# Reshaping an antibody against a Dysgonomonas STAS-like protein

The target is a STAS-like domain-containing protein from Dysgonomonas.

Target sequence: MKISNIIKSNLAITYQQGEKVRDRIIKKLYHGKRATVDCGGLICMTTHFLYPITDLVLLYPKEYLEKHIRFTNISKSNADLLRRCIDNTLKLKESDT

Starting antibody Fv, numbered sequentially along each chain: VH: QVQLVQSGAEVKKPGSSVKVSCKASGGDLIVFRTSWVRQAPGQGLEWMGWIFPVFGRTNYAQKFQGRVIITADESSNTAYMELNSLKSEDTAVYYCAKTPLGGLRKHKGMFMIGFDIWGQGTMVTVSS VL: DIVLTQTPLSLPVSLGDQASISCRSSQSLLKNNGYNLLHWYLQKPGQSPKLLIYKSSNRASGVPDRFSGSGSGTDFTLKISRVEAEDLGVYFCSQNLSFPQLTFGAGTKLELK

A model of the two together, with the target as the first chain:
């Protein structure tokens, strides 16, 4: 699944755009499939966009997500941002249990 | 944006069952919680239960445990609430409502826990 | 069960008045993350309820800024700075701190004098 096609933009900046991508990932996982998330063609990616997606760590074991979700064509800076958003979200999971 | 459209009004006899449908459009039913809430004439709101289809989870209010069955069908994008052993006290408008699938956030209050979208309601009348 | 007590049950107003509606919880609704899990709905005559305020003080999309929510723990207030005709109806508070269970207050009817 290509992010720019899902959000119909090369700017991945809003929470609502992130929710669309999250929901597509959830559908793939629900049907027992792996989700390949293609970040190609994106000019920017923000925390507002990423947080709905990284919230999946609140619904699934992190190990499961690591095995079943792959991000492709992602810049080093955006991969680092993704990793930070995951870590921040996991801190919320610990405080809310 | 998501819309919820419910089935039409029903008139039922005591002891029978009713099954109310709630069709989602503009979003996939399986990715959000659908709750059922009823309102007797002139009365307040009463939560009945919810379904979270992505995990196959349901939860029912204690008052309705054993009488209510909440299901979802992905192919029709429709949730259902079945209420069995109807009594006159079950005369009410039945609403479906959704809770967004969201994480917990400390900033900007973006975590939505309330029912953000409601169906139009289905009147169920139980009379002899 | 968490009990929500709304006062008043009926609030007669004139258009342009300020209105204030109270919701008191039998238990604190303040979650460890600093959010109060209390929400407000408006049900206009003949309509389904609509989300007005979530997490005590956050306006839902499209809700005018004349609506404000406040409070923490057990005591919560909904205020309308200038009542308009479209604001008439029944206001409900709800909580989901007891998730997976949810409860509603009995409602406050905002009506013309």
């Amino acid at each position: 699944m290509k992010i720019s096609n899902i959000i119909k933009s090369n700017l991945a900046i809003t929470y609502q755009q992130g929710e669309k991508v999250r929901d597509r990932i959830i559908k793939k996982l629900y049907h027992g499939k792996r989700a390949t998330v293609d970040c190609g063609g994106l000019i920017c990616m923000t925390t507002h966009f990423l947080y709905p997606i990284t919230d999946l760590v609140l619904l699934y074991p992190k190990e499961y997500l690591e095995k079943h979700i792959r991000f492709t064509n992602i810049s080093k800076s955006n991969a680092d941002l993704l990793r930070r958003c995951i870590d921040n979200t996991l801190k919320l999971k610990e405080s809310d249990t | 944006q998501v819309q919820l459209v419910q089935s039409g009004a029903e008139v039922k006899k005591p002891g029978s069952s009713v099954k109310v449908s709630c069709k989602a459009s503009g979003g996939d039913l399986i990715v959000f919680r659908t709750s059922w809430v009823r309102q007797a004439p002139g009365q307040g709101l009463e939560w009945m239960g919810w379904i979270f289809p992505v995990f196959g989870r349901t939860n029912y209010a204690q008052k309705f445990q054993g009488r209510v069955i909440i299901t979802a069908d992905e192919s029709s994008n429709t949730a259902y609430m079945e209420l069995n052993s109807l009594k006159s006290e079950d005369t009410a408008v039945y609403y479906c409502a959704k809770t967004p699938l969201g994480g917990l956030r400390k900033h900007k209050g973006m975590f939505m826990i309330g029912f953000d979208i409601w169906g139009q309601g289905t009147m169920v009348t139980v009379s002899s | 069960d968490i009990v929500l007590t709304q006062t008043p049950l009926s609030l007669p107003v004139s258009l342009g008045d300020q209105a204030s509606i109270s919701c008191r919880s039998s238990q604190s609704l303040l979650k460890n993350n600093g959010y109060n899990l209390l929400h407000w709905y408006l049900q206009k005559p003949g309509q389904s309820p609509k989300l007005l305020i979530y997490k005590s003080s956050n306006r839902a999309s499209g809700v005018p800024d004349r609506f404000s929510g406040s409070g923490s723990g057990t005591d919560f207030t909904l205020k309308i700075s200038r009542v308009e005709a479209e604001d008439l109806g029944v206001y409900f508070c709800s909580q989901n701190l007891s998730f997976p269970q949810l409860t509603f207050g009995a409602g406050t009817k905002l009506e013309l004098k």

All structures and binding effects described here are computed, and however believable, none has been measured.

## Step 1. VH V31R + P53S

The calculation strongly disfavors this pair. In the starting design, VH Val31 rests against target Asp23 and Ile26, while VH Pro53 grazes target Tyr30. The variant has no reliable binding position, so its contacts cannot be read. A long, charged arginine may fit poorly beside Ile26, or losing proline may loosen CDR-H2.

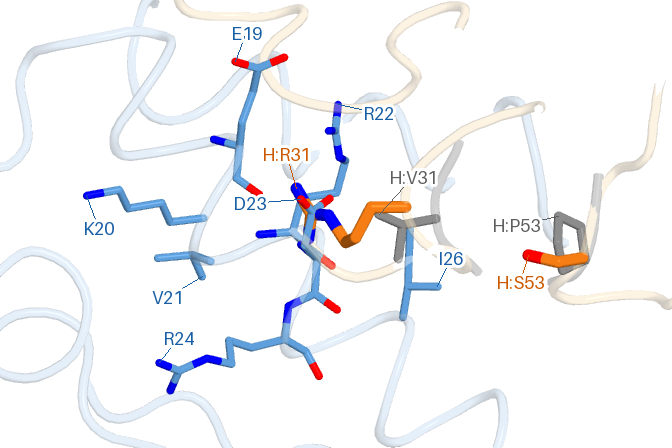
VH V31R + P53S laid onto the earlier pose near target Arg22, Asp23 and Ile26, with old side chains gray, new ones orange and target residues blue. These views use one predicted model apiece and draw its polar contacts as dashes; the text goes by what most predictions agree on, which may be fewer bonds.

## Step 2. VH F32L + L101P

This variant is heavily disfavored, and the starting design stays the current lead. VH Phe32 has no lasting target contact, whereas VH Leu101 lies against target Arg22 and Leu59. Again the model cannot place the antibody with confidence. Proline could distort CDR-H3, and Phe32 could be supporting the loops from within.

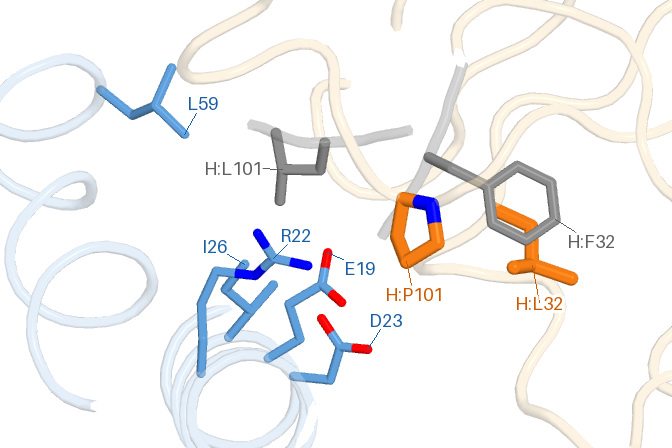
VH F32L + L101P near target Arg22, Ile26 and Leu59.

## Step 3. VH V31L + K106R

The calculation favors these mutations, and both enter the current lead. VH Leu31 keeps valine's contacts with target Asp23 and Ile26. In CDR-H3, Arg106 reaches target Tyr15, where lysine had no stable partner, although VH Ile30 loses target Lys27. Either the longer nonpolar side chain or arginine's broad, flat tip could explain the gain.

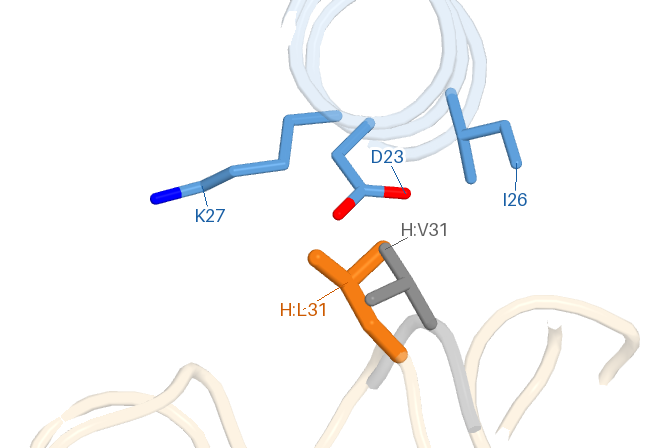
VH V31L beside target Asp23, Ile26 and Lys27.

## Step 4. VH P53E

This mutation is favored and carried forward. Proline only brushed target Tyr30, but VH Glu53 both lies against it and forms a hydrogen bond. The likely benefit is a side chain long enough to meet the ring, with a carboxylate able to accept a bond from the tyrosine hydroxyl.

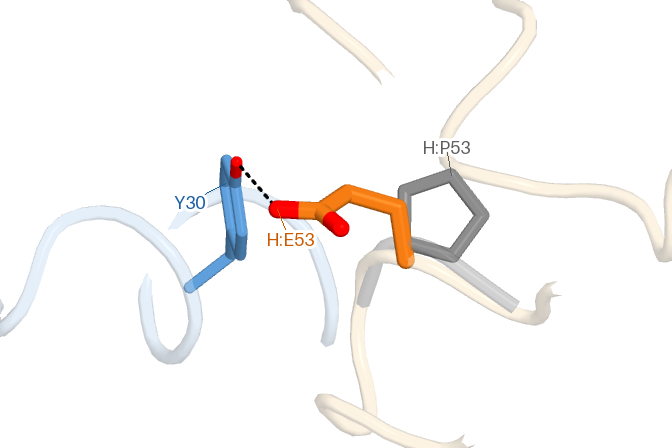
VH P53E beside target Tyr30.

## Step 5. VH V54I + L101I

The pair is disfavored relative to the current lead. VH Val54 contacts target Ile26 and Tyr30; isoleucine keeps Ile26 but trades Tyr30 for Tyr60. At VH 101, isoleucine meets target Leu59 instead of Arg22. Target Lys27 also passes from VH Leu31 to Ile30. Both mutations preserve nonpolar character, which suggests that shape matters here.

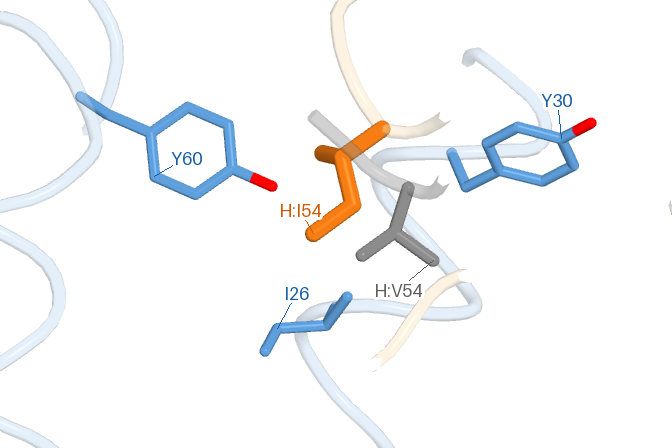
VH V54I among target Ile26, Tyr30 and Tyr60.

## Step 6. VH L101F + G109E

The calculation is essentially indifferent, so neither mutation is kept. VH Phe101 extends leucine's contact with target Arg22 to include Ile26 and Leu59. VH Glu109, like glycine, finds no lasting partner, and VH Arg105 gains a backbone hydrogen bond to target Asp55. The added contacts bring no net gain, perhaps because replacing a flexible glycine has a cost.

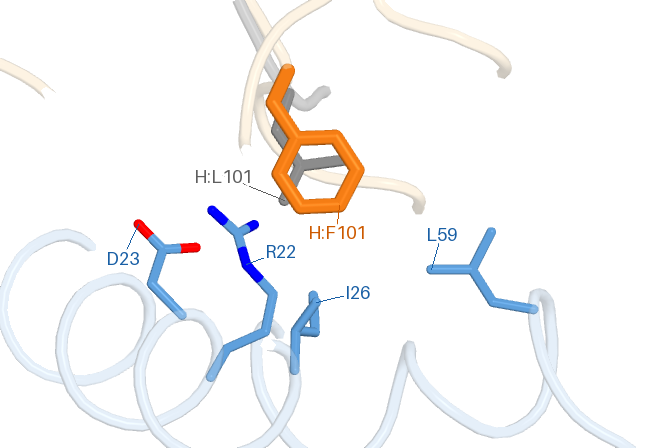
VH L101F near target Arg22, Ile26 and Leu59.

## Step 7. VH L104G + R105D

Favored by the calculation, this variant becomes the current lead. VH Leu104 had covered target Leu59. VH Arg105 had lain along target Tyr51 and Leu92, with a salt bridge to Asp55 and a hydrogen bond to Thr89. Their replacements merely skim target Tyr15.

The antibody settles differently, however. VH Lys108 takes over target Tyr51 and Leu92, VH Arg106 meets target His48, and VH Val54 leaves target Tyr30. Glycine and aspartate both suit turns, so they may help CDR-H3 present other side chains. Even a salt bridge can be dispensable.

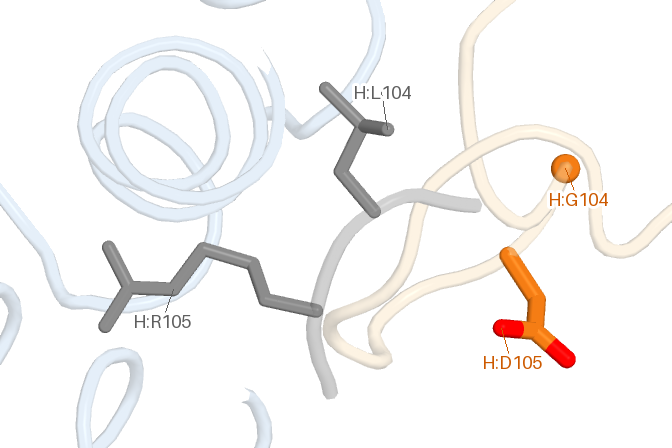
VH L104G + R105D, with the old binder laid onto the new pose and no target residue near enough to draw.

## Step 8. VH R106Y + M110N

These mutations are disfavored and dropped. VH Met110 spans target Asp55, Leu58 and Leu59, a patch that asparagine abandons. VH Tyr106 meets target Leu92 in place of arginine's His48. As the antibody shifts, VH His107 reaches target Tyr51 and Thr89, while VH Lys108 loses Tyr51 and Leu92. A short polar amide is probably poor cover for the target's leucines.

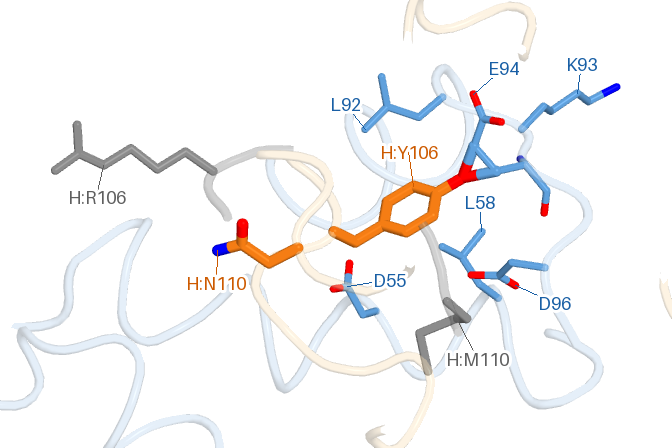
VH R106Y + M110N, with the old binder laid onto the new pose, near target Asp55, Leu58 and Leu92.

## Step 9. VH K108P + M110N

The calculation disfavors this combination as well. VH Lys108 contacts target Tyr51 and Leu92 and hydrogen-bonds to Thr89; proline retains only Leu92. In the altered complex, VH Asn110 hydrogen-bonds to target Asp96, away from methionine's patch. That bond apparently cannot repay the lost packing, though proline may share the blame.

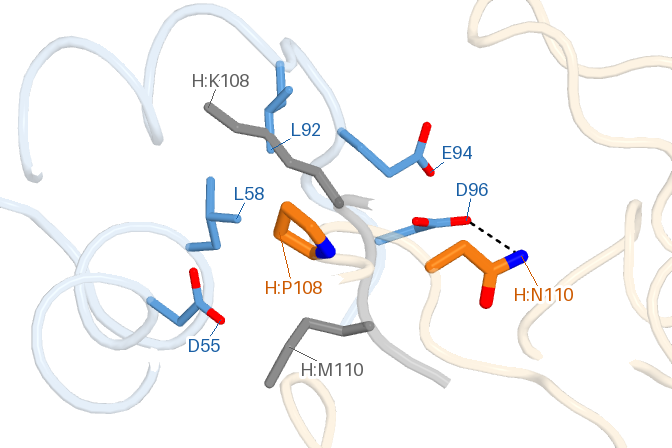
VH K108P + M110N, with the old binder laid onto the new pose, near target Asp55, Leu58, Leu92 and Asp96.

## Step 10. VH F55W + K108V

This pair is favored and joins the current lead. VH Phe55 lay against target Leu59 and Tyr60. Tryptophan keeps Leu59 and adds a hydrogen bond to its backbone, something an indole NH allows and a phenyl ring does not. VH Val54 moves from target Ile26 to Tyr60.

VH Val108 gives up lysine's contacts, only grazing target Leu92. Also lost are the contact of VH Leu31 with target Lys27 and the backbone hydrogen bond of VH Gly109 to target Asp55. Tryptophan is the more visible explanation for the gain, but it is not tested alone.

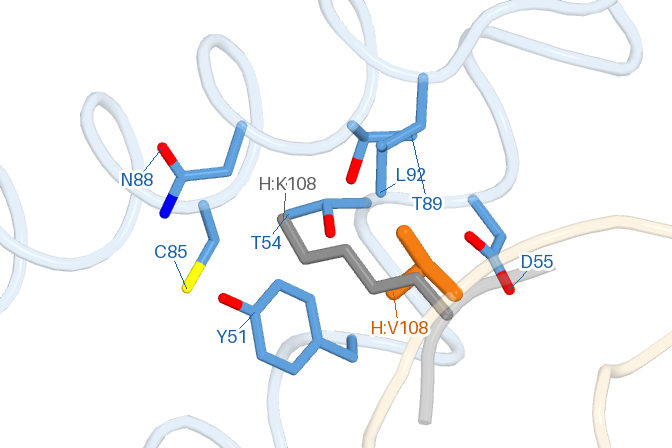
VH K108V near target Tyr51, Thr89 and Leu92.

## Step 11. VH D105R + R106S

The result is strongly disfavored. VH Asp105 skims target Tyr15, and the restored arginine reaches Tyr51 without regaining its Asp55 salt bridge. VH Ser106 loses arginine's slight touch on target Tyr51. These modest changes do not explain so large a penalty, which may arise within the loop.

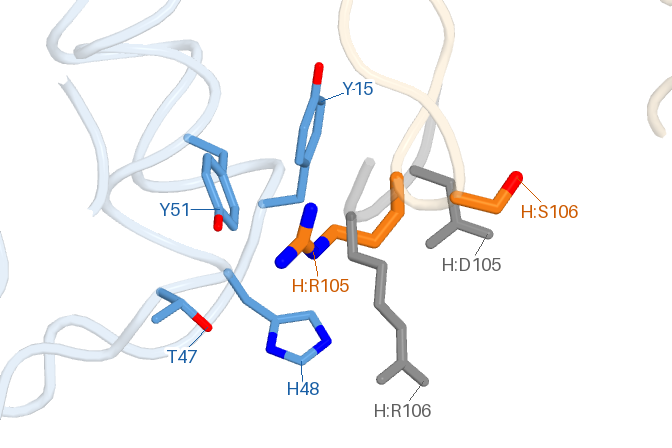
VH D105R + R106S near target Tyr15, His48 and Tyr51.

## Step 12. VH F52E + D105L

The calculation disfavors this variant by a wide margin. VH Phe52 rests on target Leu59, and glutamate loses that contact. The antibody repositions, taking VH 105 from the edge of target Tyr15 to Lys93 and Asp96. VH Arg106 gains a salt bridge to target Asp55, but VH Glu74 loses its hydrogen bond to target His31, and VH Leu101 leaves target Arg22. Putting a charge beside a leucine is one plausible cost, and disturbing CDR-H3 is another.

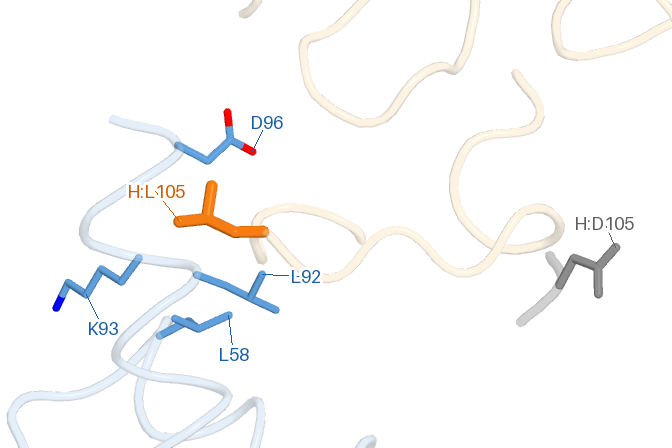
VH D105L, with the old binder laid onto the new pose, near target Leu92, Lys93 and Asp96.

## Step 13. VH P100A + M110L

Neither favored nor disfavored, these mutations are left behind. VH 100 has no lasting target contact as proline or alanine. VH Leu110 loses methionine's contact with target Asp55 but keeps Leu58 and Leu59, and VH Leu101 gains Leu59. Nonpolar coverage at 110 seems to matter more than methionine itself.

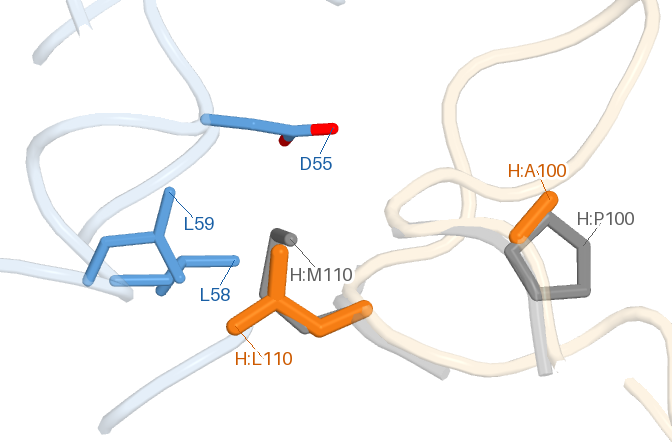
VH P100A + M110L near target Asp55, Leu58 and Leu59.

## Step 14. VH M110N + I113Y

Here the variant is sharply disfavored. VH Asn110 loses target Asp55 and scarcely reaches Leu58 and Leu59, while VH 113 engages the target as neither isoleucine nor tyrosine. The antibody moves, again gaining the VH Arg106 salt bridge to target Asp55 and losing the VH Glu74 bond to target His31. Every variant with Asn110 has fared worse, though each carries a second mutation.

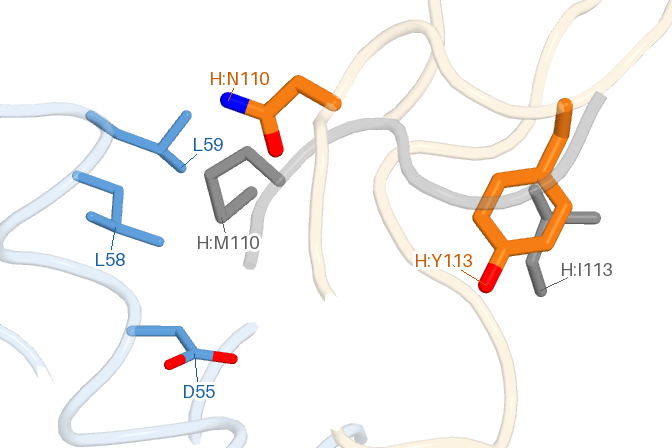
VH M110N + I113Y near target Asp55, Leu58 and Leu59.

## Step 15. VH I30V + E53Y

The calculation disfavors the pair. Shortening VH Ile30 to valine keeps target Tyr30 but gives up Lys27. VH Tyr53 preserves glutamate's packing and hydrogen bond with target Tyr30. The lost reach toward Lys27 is the visible difference, although exchanging a carboxylate for a bulky ring may also contribute.

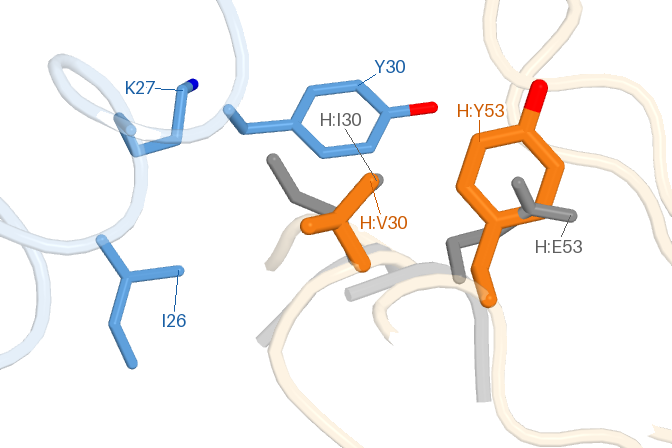
VH I30V + E53Y near target Ile26, Lys27 and Tyr30.

## Step 16. VL F99M

The calculation shows no clear preference, and the current lead stands. Neither phenylalanine nor methionine at this CDR-L3 position holds a contact with the target, which fits the neutral result.

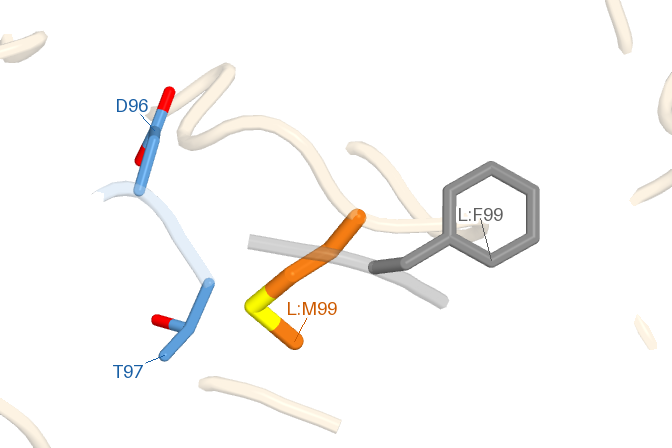
VL F99M with target Asp96 and Thr97.

## Step 17. VH D105L + VL N32A

This combination is strongly disfavored. VH Leu105 skims target Tyr15 much as aspartate does, and VL 32 has no stable target contact before or after. Yet the complex rearranges: VH Met110 loses target Asp55 and Leu58, while VH Leu101 gains target Leu59 and VH Arg106 hydrogen-bonds to target Thr89. Asp105 may therefore act indirectly, by shaping the loop, though no variant changes it alone.

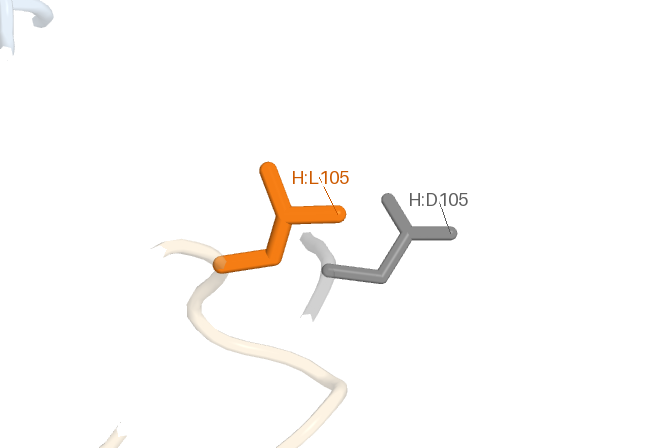
VH D105L, with the old binder laid onto the new pose and no target residue within drawing range.

## The final design

The best design is the lead from step 10, carrying VH V31L + P53E + F55W + L104G + R105D + K106R + K108V. The calculation favors it greatly over the start and models its interface with confidence.

Final sequence: VH: QVQLVQSGAEVKKPGSSVKVSCKASGGDLILFRTSWVRQAPGQGLEWMGWIFEVWGRTNYAQKFQGRVIITADESSNTAYMELNSLKSEDTAVYYCAKTPLGGGDRHVGMFMIGFDIWGQGTMVTVSS VL: DIVLTQTPLSLPVSLGDQASISCRSSQSLLKNNGYNLLHWYLQKPGQSPKLLIYKSSNRASGVPDRFSGSGSGTDFTLKISRVEAEDLGVYFCSQNLSFPQLTFGAGTKLELK

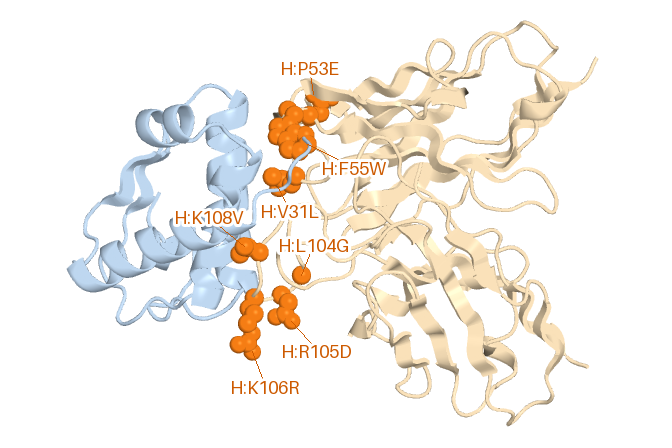
The whole final complex, with the target pale blue, the binder pale orange and side chains that differ from the start as orange spheres.

## What this target wants

The predictions favor a binder that covers two helical surfaces, mainly through VH. On the first, VH Asp28 forms a salt bridge with target Lys27, and the aliphatic VH Ile30, Leu31 and Leu101 cover target Arg22, Asp23, Ile26, Lys27 and Tyr30. Carboxylates suit the end of this helix: VH Glu53, the only improvement tested alone, hydrogen-bonds to target Tyr30, and framework VH Glu74 to target His31.

Around target Leu58, Leu59 and Tyr60, the predictions favor nonpolar side chains: VH Phe52, Val54, and methionine or leucine at 110, with Trp55 also bonding to the Leu59 backbone. VL Asn33 adds a peripheral contact with target Leu92. Within CDR-H3, the favored designs keep Gly104 and Asp105, probably for loop shape.

The predictions argue against polar or charged replacements at VH 52 and 110, against replacing Asp105, and against arginine at VH 31 or proline at VH 101, although each warning rests on paired mutations. A new salt bridge or hydrogen bond is not enough when the established packing gives way.